Q: What is the starting design, and how does it sit?

A: It is an antibody Fv against a phage integrase SAM-like domain-containing protein from Faecalibacterium. Structures and binding effects here all come from computation, and none is measured.

Target: MRNRDLRPAARPNPTIQQAFERFQKYNRLKNLSQGSLDFYAAKGRSFFRFLGDTEQPIHTITEETVEDYIFYMKDQKLHDTTINTNLRMVRAFCTGVWKKAIWKSIRSD

Starting design: VH: EVQLVESGGGLVQPGGSLRLSCAASGFTFSEEWMTWVRQAPGKGLEWVSVIDDEGNTNYADSVKGRFTISRHNSKNTLFLQMNSLRAEDTAVYYCARIQEGYAMDVWGQGTTVTVSS VL: DIQMTQSPSSLSASVGDRVTITCRASQSVSRFLNWYQQKPGKAPKLLIFAATKLETGAPSRFSGSGSGTDFTLTISSLQPEDFATYYCQQSYRPFSPTFGQGTKLEIK

Co-folded model of the target and the binder:
Amino acid sequence: MRNRDLRPAARPNPTIQQAFERFQKYNRLKNLSQGSLDFYAAKGRSFFRFLGDTEQPIHTITEETVEDYIFYMKDQKLHDTTINTNLRMVRAFCTGVWKKAIWKSIRSD
Amino acid sequence: EVQLVESGGGLVQPGGSLRLSCAASGFTFSEEWMTWVRQAPGKGLEWVSVIDDEGNTNYADSVKGRFTISRHNSKNTLFLQMNSLRAEDTAVYYCARIQEGYAMDVWGQGTTVTVSS
Amino acid sequence: DIQMTQSPSSLSASVGDRVTITCRASQSVSRFLNWYQQKPGKAPKLLIFAATKLETGAPSRFSGSGSGTDFTLTISSLQPEDFATYYCQQSYRPFSPTFGQGTKLEIK
């Protein structure tokens, strides 16, 4: 049951899932093509299968997480072009998170 | 409300063929990886085959060349075509969805294949 | 293929006991280790994924630990409904996953 009778609760750290939903919302607002949105969705699903738990807070994704994903994909013998396209999504997503562009509508700082 | 329902099992002679179906509902089938796992009577679980969301496949060595996994995304249906069946293929065959951590998070009830003279 | 070896093959325990089942991989599978419960005549059910994450709806008395090659499934206080066979499974090679041979848990 939600507590709705007090001052707004401290803003929770968004989960990885929530951060990605906001990332796609901003991409849509920037008028990215449906093909680009579908690309990010497909590559997002690949990354989330690797992460294993997208209900964790977004700050659990670190530079080490991305390095581990690169190592994992290479150890699975994926073609370099596949690895590079997967990383393009991950870097776009993480750049938005680290620059806090995705969270500007929630925070005043 | 995610469901997987297998069908098409039965009794078949060695060397025969059988096609299993797995009907999926409650999720966007075309986006998910799917797998077949079998279990011989009184034995443990044995992975059989996998198909990803792009149609790439792989097979256990024991069935490679004889079994073919496929999917029909508009019908939300997974298939396993089994040819050149052998007595050791006798098992309950399960379909499953693959999700986070590449775990098999939802399973069907299984369909029984018996290969006997 | 990555071989998964479970220990023990079977065990008996009393209601309320703490139960530990182990799984060893022939090479590192990182955190890509899943646990399934199967009751007689039923399909397997996912309990634990990514070595330590409890599946939605699984009882909190189940926990997983380990990374790399050595993993454990723990039931903190055994209940009568926990009679089942438990399987570990690596998903580090998602195009060639393998299962352990199973551990049959009996309540005495």
């Amino acid at each position: 049951m939600r507590n709705r009778d007090l001052r707004p609760a401290a803003r929770p750290n968004p989960t990885i899932q929530q951060a990605f939903e906001r990332f796609q919302k901003y991409n849509r607002l920037k008028n990215l093509s449906q093909g680009s949105l579908d690309f990010y969705a497909a590559k997002g699903r690949s990354f989330f299968r690797f992460l294993g738990d997208t209900e964790q807070p977004i700050h659990t994704i670190t530079e080490e997480t991305v390095e581990d994903y690169i190592f994992y994909m290479k150890d699975q013998k994926l073609h370099d072009t596949t690895i590079n396209t997967n990383l393009r999504m991950v870097r776009a997503f993480c750049t938005g998170v680290w620059k806090k562009a995705i969270w500007k509508s929630i925070r005043s700082d | 409300e995610v469901q997987l329902v297998e069908s098409g099992g039965g009794l078949v002679q060695p060397g025969g063929s059988l096609r299993l179906s797995c009907a999926a509902s409650g999720f966007t089938f075309s986006e998910e990886w799917m797998t077949w796992v079998r279990q011989a009577p009184g034995k443990g679980l044995e992975w059989v085959s996998v198909i990803d969301d792009e149609g790439n496949t792989n097979y256990a060595d024991s069935v490679k060349g004889r079994f073919t996994i496929s999917r029909h995304n508009s019908k939300n249906t997974l298939f396993l075509q089994m040819n050149s069946l052998r007595a050791e293929d006798t098992a309950v065959y399960y379909c499953a969805r693959i999700q986070e951590g590449y775990a098999m998070d939802v399973w069907g009830q299984g369909t029984t294949v018996t290969v006997s003279s | 293929d990555i071989q998964m070896t479970q220990s023990p093959s079977s065990l008996s325990a009393s209601v309320g006991d703490r139960v530990t089942i182990t799984c060893r991989a022939s090479q590192s599978v990182s955190r890509f280790l899943n646990w399934y419960q199967q009751k007689p005549g039923k399909a397997p059910k996912l309990l634990i994924f990514a070595a330590t994450k409890l599946e939605t709806g699984a009882p909190s008395r189940f926990s997983g630990s380990g990374s790399g090659t050595d993993f454990t499934l723990t039931i903190s206080s055994l209940q009568p409904e926990d009679f089942a066979t438990y399987y570990c499974q690596q998903s580090y090679r998602p195009f060639s996953p393998t299962f352990g041979q199973g551990t049959k848990l009996e309540i005495k």

Numbering is sequential along each chain. The heavy chain (HC) gathers around target R45 and R49, while the light chain (LC) covers target F50, Y72 and D75.

Q: LC Y92, in CDR-L3, packs against target Y72 and D75 and hydrogen-bonds to both and to Q76. Is Y92N predicted to outperform the starting design?

A: No, it falls far behind, with no reliable pose. Asparagine probably cannot replace the ring's broad packing surface.

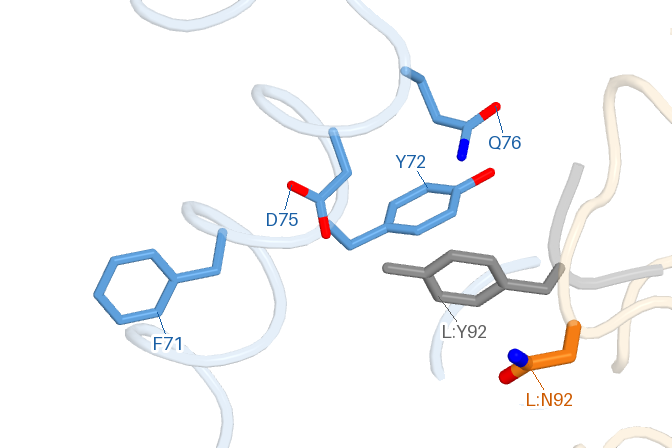
LC Y92N near target Y72, D75 and Q76, with the old side chain gray, the new orange and the target blue. In every panel, a dashed line is a polar contact in that particular model; the description keeps to bonds found in a majority of the models.

Q: HC Q99, in CDR-H3, grazes target R49. Should I expect Q99R to change binding?

A: Yes, for the better, so it becomes the current lead. Arginine also just grazes R49, and HC E32 loses its salt bridge there, leaving the predicted gain unexplained.

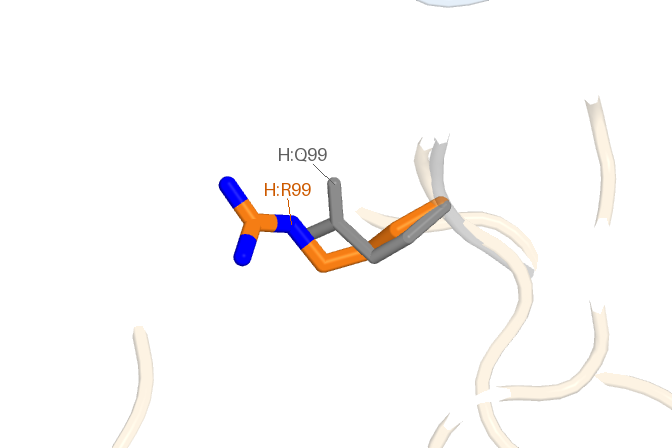
HC Q99R, with no target residue close enough to draw.

Q: LC R93 forms a salt bridge with target D75 and hydrogen-bonds to its backbone and to Q76. LC P94 brushes Y72 and Q76. Is R93K with P94N likely to strengthen binding?

A: No, it probably weakens it greatly. Lysine keeps only the backbone bond, and HC D53 loses its salt bridge to target R45, although asparagine bonds to Y72 and Q76. Losing proline may loosen CDR-L3, but this mutant cannot separate the two mutations.

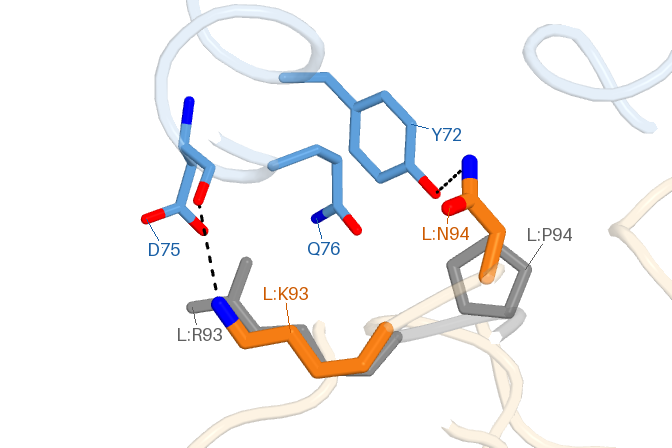
LC R93K and P94N near target Y72, D75 and Q76.

Q: LC R31, in CDR-L1, hydrogen-bonds to the backbone of target F50 and L51. Does R31K improve predicted binding?

A: It is neither better nor worse, and is not kept. Lysine makes no lasting contact, suggesting those bonds contribute little.

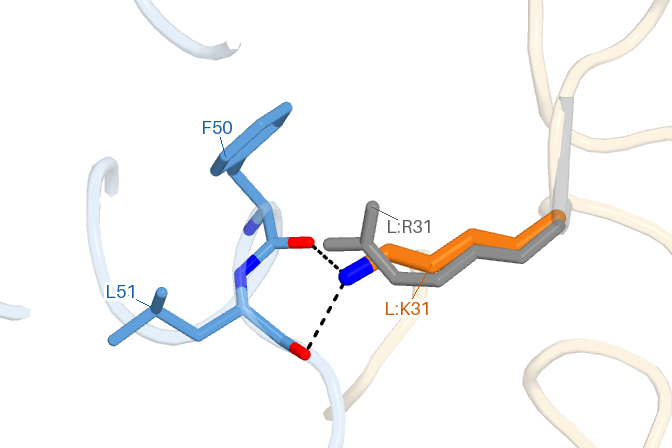
LC R31K near target F50 and L51.

Q: Back at LC R93, which holds target D75 and Q76, does R93G outperform the current lead in the predictions?

A: No, it underperforms badly. Glycine merely skims Q76. Removing the side chain sacrifices the charge and may make the loop too flexible.

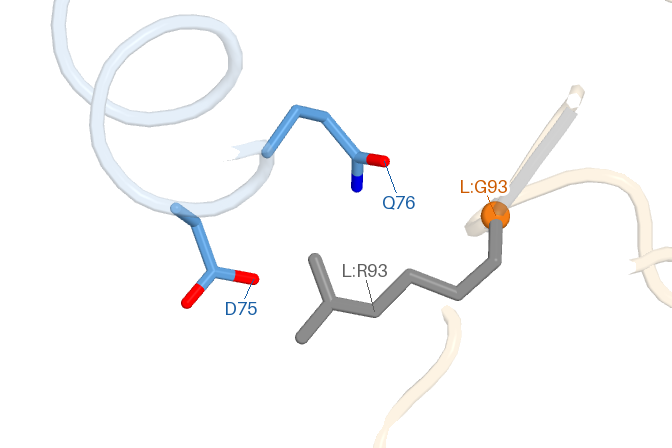
LC R93G near target D75 and Q76.

Q: HC G101 shares a backbone hydrogen bond with target R49, and LC F32 packs against F50 and Y72. Should I expect HC G101A with LC F32W to leave binding intact?

A: No, expect it to be much worse. Both positions keep their contacts, but LC Y92 loses its backbone bond to target Y72 and its packing on D75. Added bulk at either site may shift the fit.

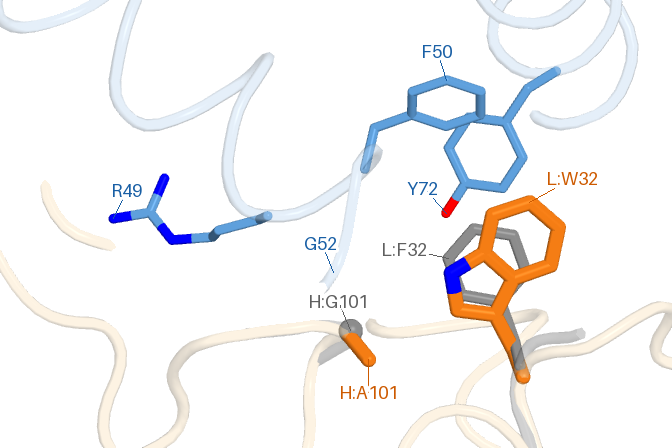
HC G101A and LC F32W near target R49, F50, G52 and Y72.

Q: HC R99 grazes target R49, and LC R31 bonds to the F50 and L51 backbone. Is HC R99T with LC R31H likely to strengthen binding?

A: Yes, likely, and this becomes the current lead. Threonine still only grazes R49, while histidine bonds to the F50 backbone and packs against that residue. HC E100 gains packing on target F48, and LC A50 on G52, though HC D53 loses its R45 salt bridge. A snugger fit may explain the gain, but neither mutation can be credited alone.

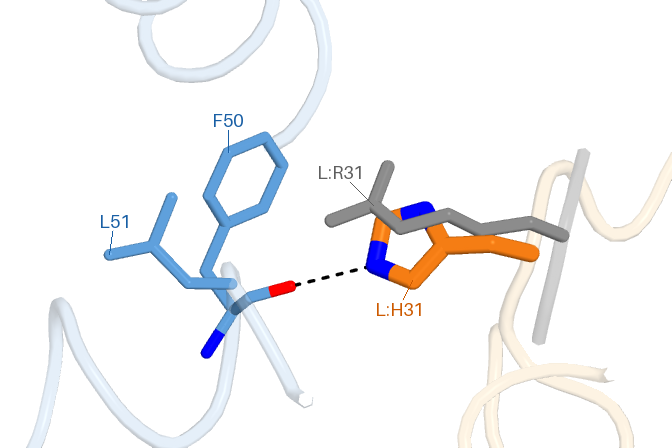
LC R31H near target F50 and L51.

Q: HC E31, in CDR-H1, packs against target R45, forms a salt bridge with it, and bonds through its backbone to R49. Is E31W a predicted improvement?

A: No, a regression. Tryptophan keeps the packing and backbone bond, so the missing salt bridge is the likely cost.

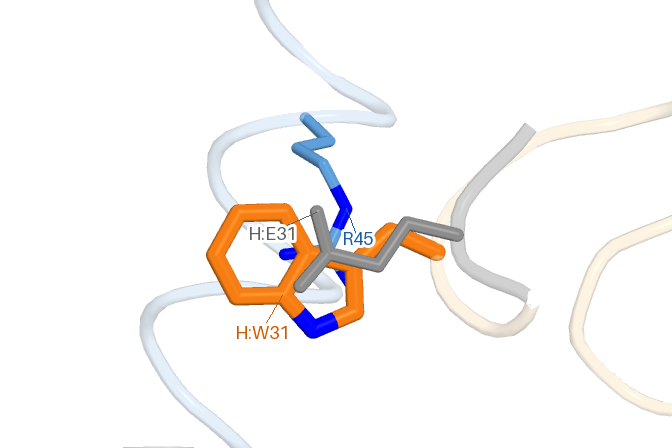
HC E31W near target R45.

Q: HC D53, in CDR-H2, now only brushes target R45 and R49. LC Y92 packs against Y72 and bonds to Y72, D75 and Q76. Is HC D53Y with LC Y92K predicted to outperform the current lead?

A: No, it does far worse and finds no dependable pose. Losing the Y92 ring again is a plausible cause, though D53Y may contribute.

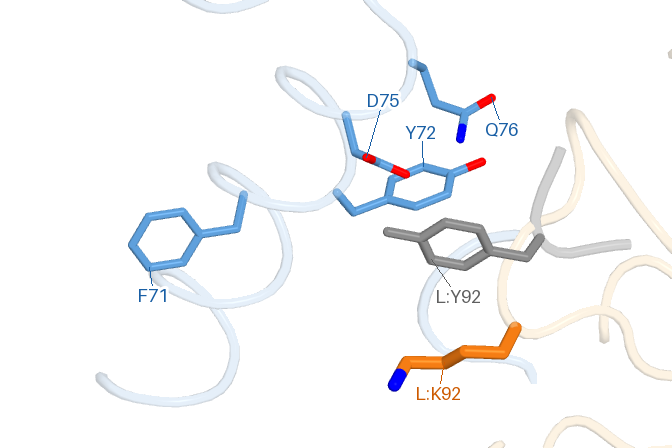
LC Y92K near target Y72, D75 and Q76.

Q: HC Y102 rests against target R49 and Y72, and LC F32 against F50 and Y72. Should I expect HC Y102E with LC F32I to change binding?

A: Yes, sharply for the worse, with no convincing modelled pose. Two rings flanking target Y72 disappear together, probably stripping away central packing.

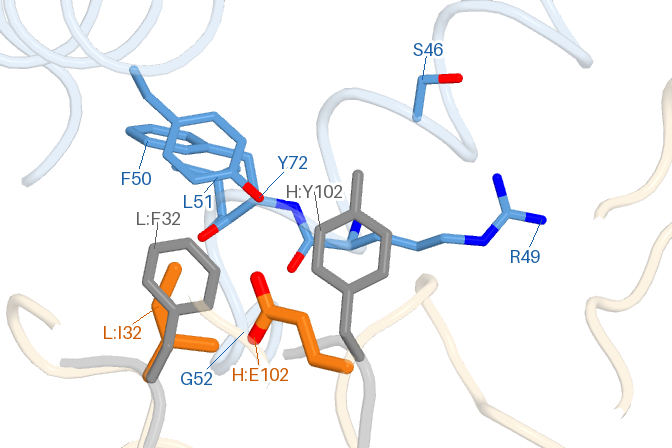
HC Y102E and LC F32I, laid onto the earlier pose, near target R49, F50 and Y72.

Q: HC W33 lies against target R49, and LC F32 against F50 and Y72. Is HC W33D with LC F32V likely to strengthen binding?

A: No, it probably weakens it severely, and the pose becomes uncertain. Aspartate could pair with arginine, but these small side chains presumably cannot fill the space two rings leave.

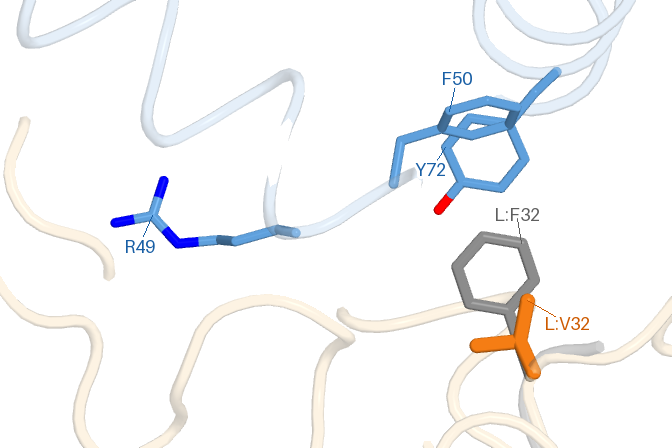
LC F32V, laid onto the earlier pose, near target R49, F50 and Y72.

Q: HC E100 packs against target F48 and G52, and HC Y102 against R49 and Y72. Does E100D with Y102R improve predicted binding?

A: No, it is a large regression, without a trustworthy pose. Arginine may be repelled by target R49, and aspartate has less reach, but their effects cannot be separated.

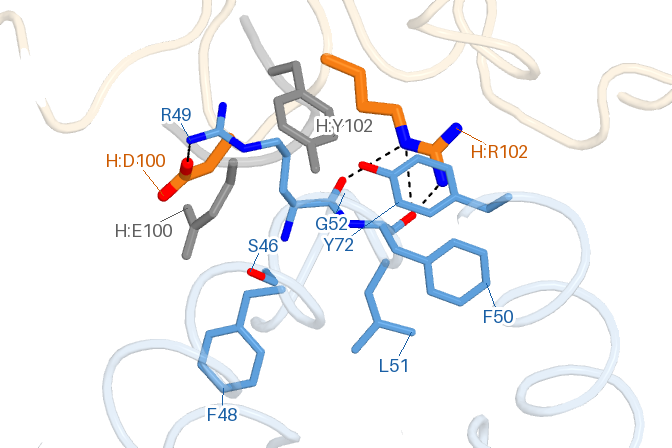
HC E100D and Y102R near target F48, R49, G52 and Y72.

Q: With HC E100 still against target F48 and G52, is E100L predicted to outperform the current lead?

A: Yes, and it takes over as lead. Leucine keeps both contacts, and HC E32 regains its salt bridge to target R49, while LC A50 loses its packing on G52. A nonpolar side chain probably suits this patch because it avoids burying a charge.

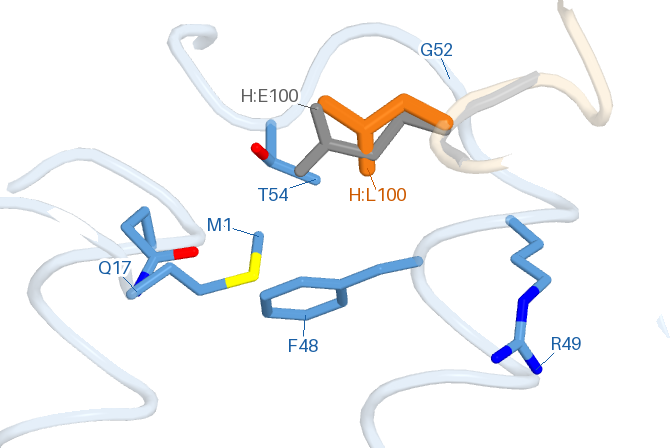
HC E100L near target F48, R49, G52 and T54.

Q: LC R93 still holds target D75 and Q76. Should I expect R93K alone to leave binding intact?

A: Yes, about intact, and the lead stays. Lysine only skims Q76, so the contacts do not explain why it is tolerated when glycine is not; length or charge may matter. This points toward P94N in the earlier pair, although the lead has since changed.

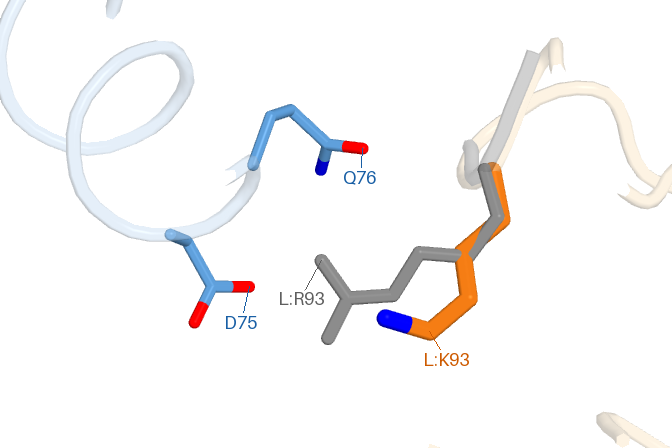
LC R93K near target D75 and Q76.

Q: LC F32 packs against target F50 and Y72. Is F32G likely to strengthen binding?

A: No, it probably weakens it greatly, and no reliable pose emerges. Removing the ring likely leaves a gap between those two aromatic residues.

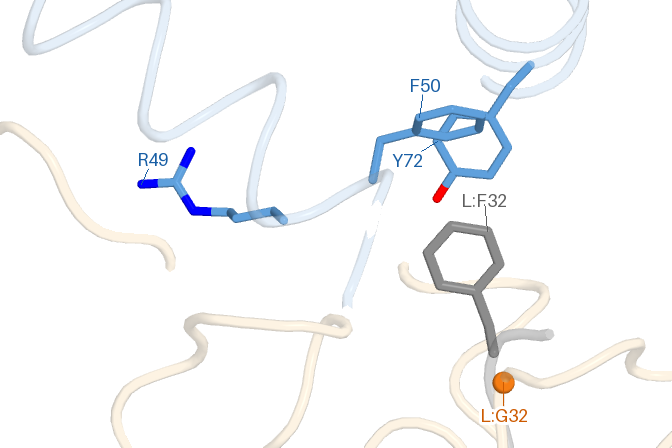
LC F32G near target R49, F50 and Y72.

Q: Which design is best overall?

A: The one carrying HC Q99T, HC E100L and LC R31H. It is predicted to bind far better than the start, with a confidently modelled interface.

Final design: VH: EVQLVESGGGLVQPGGSLRLSCAASGFTFSEEWMTWVRQAPGKGLEWVSVIDDEGNTNYADSVKGRFTISRHNSKNTLFLQMNSLRAEDTAVYYCARITLGYAMDVWGQGTTVTVSS VL: DIQMTQSPSSLSASVGDRVTITCRASQSVSHFLNWYQQKPGKAPKLLIFAATKLETGAPSRFSGSGSGTDFTLTISSLQPEDFATYYCQQSYRPFSPTFGQGTKLEIK

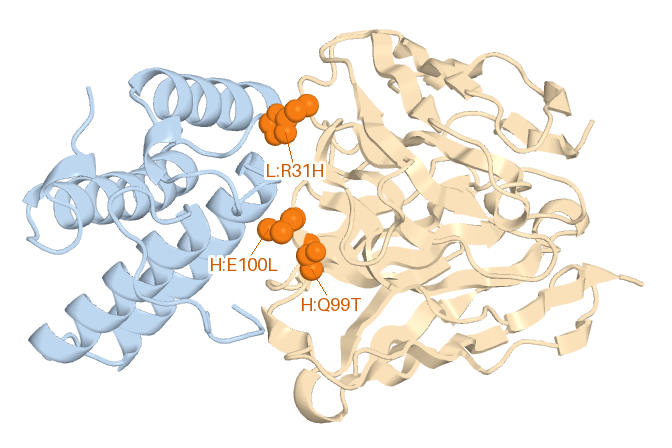
The final complex, with the target pale blue, the binder pale orange and changed side chains as orange spheres.

Q: What does this target want from a binder?

A: The predictions favor aromatic packing around target R49, F50 and Y72. Keep LC F32 and Y92, and probably HC W33 and Y102, though those two change only in paired mutants. They also favor acidic HC E31 facing target R45, nonpolar leucine at HC 100 against F48 and G52, and arginine or lysine at LC 93 near D75. Histidine at LC 31 and threonine at HC 99 are favored as a pair.

Avoid trading the central rings for small or charged side chains, putting glycine at LC 93, or enlarging HC G101 and LC F32 together, and be wary of replacing LC P94.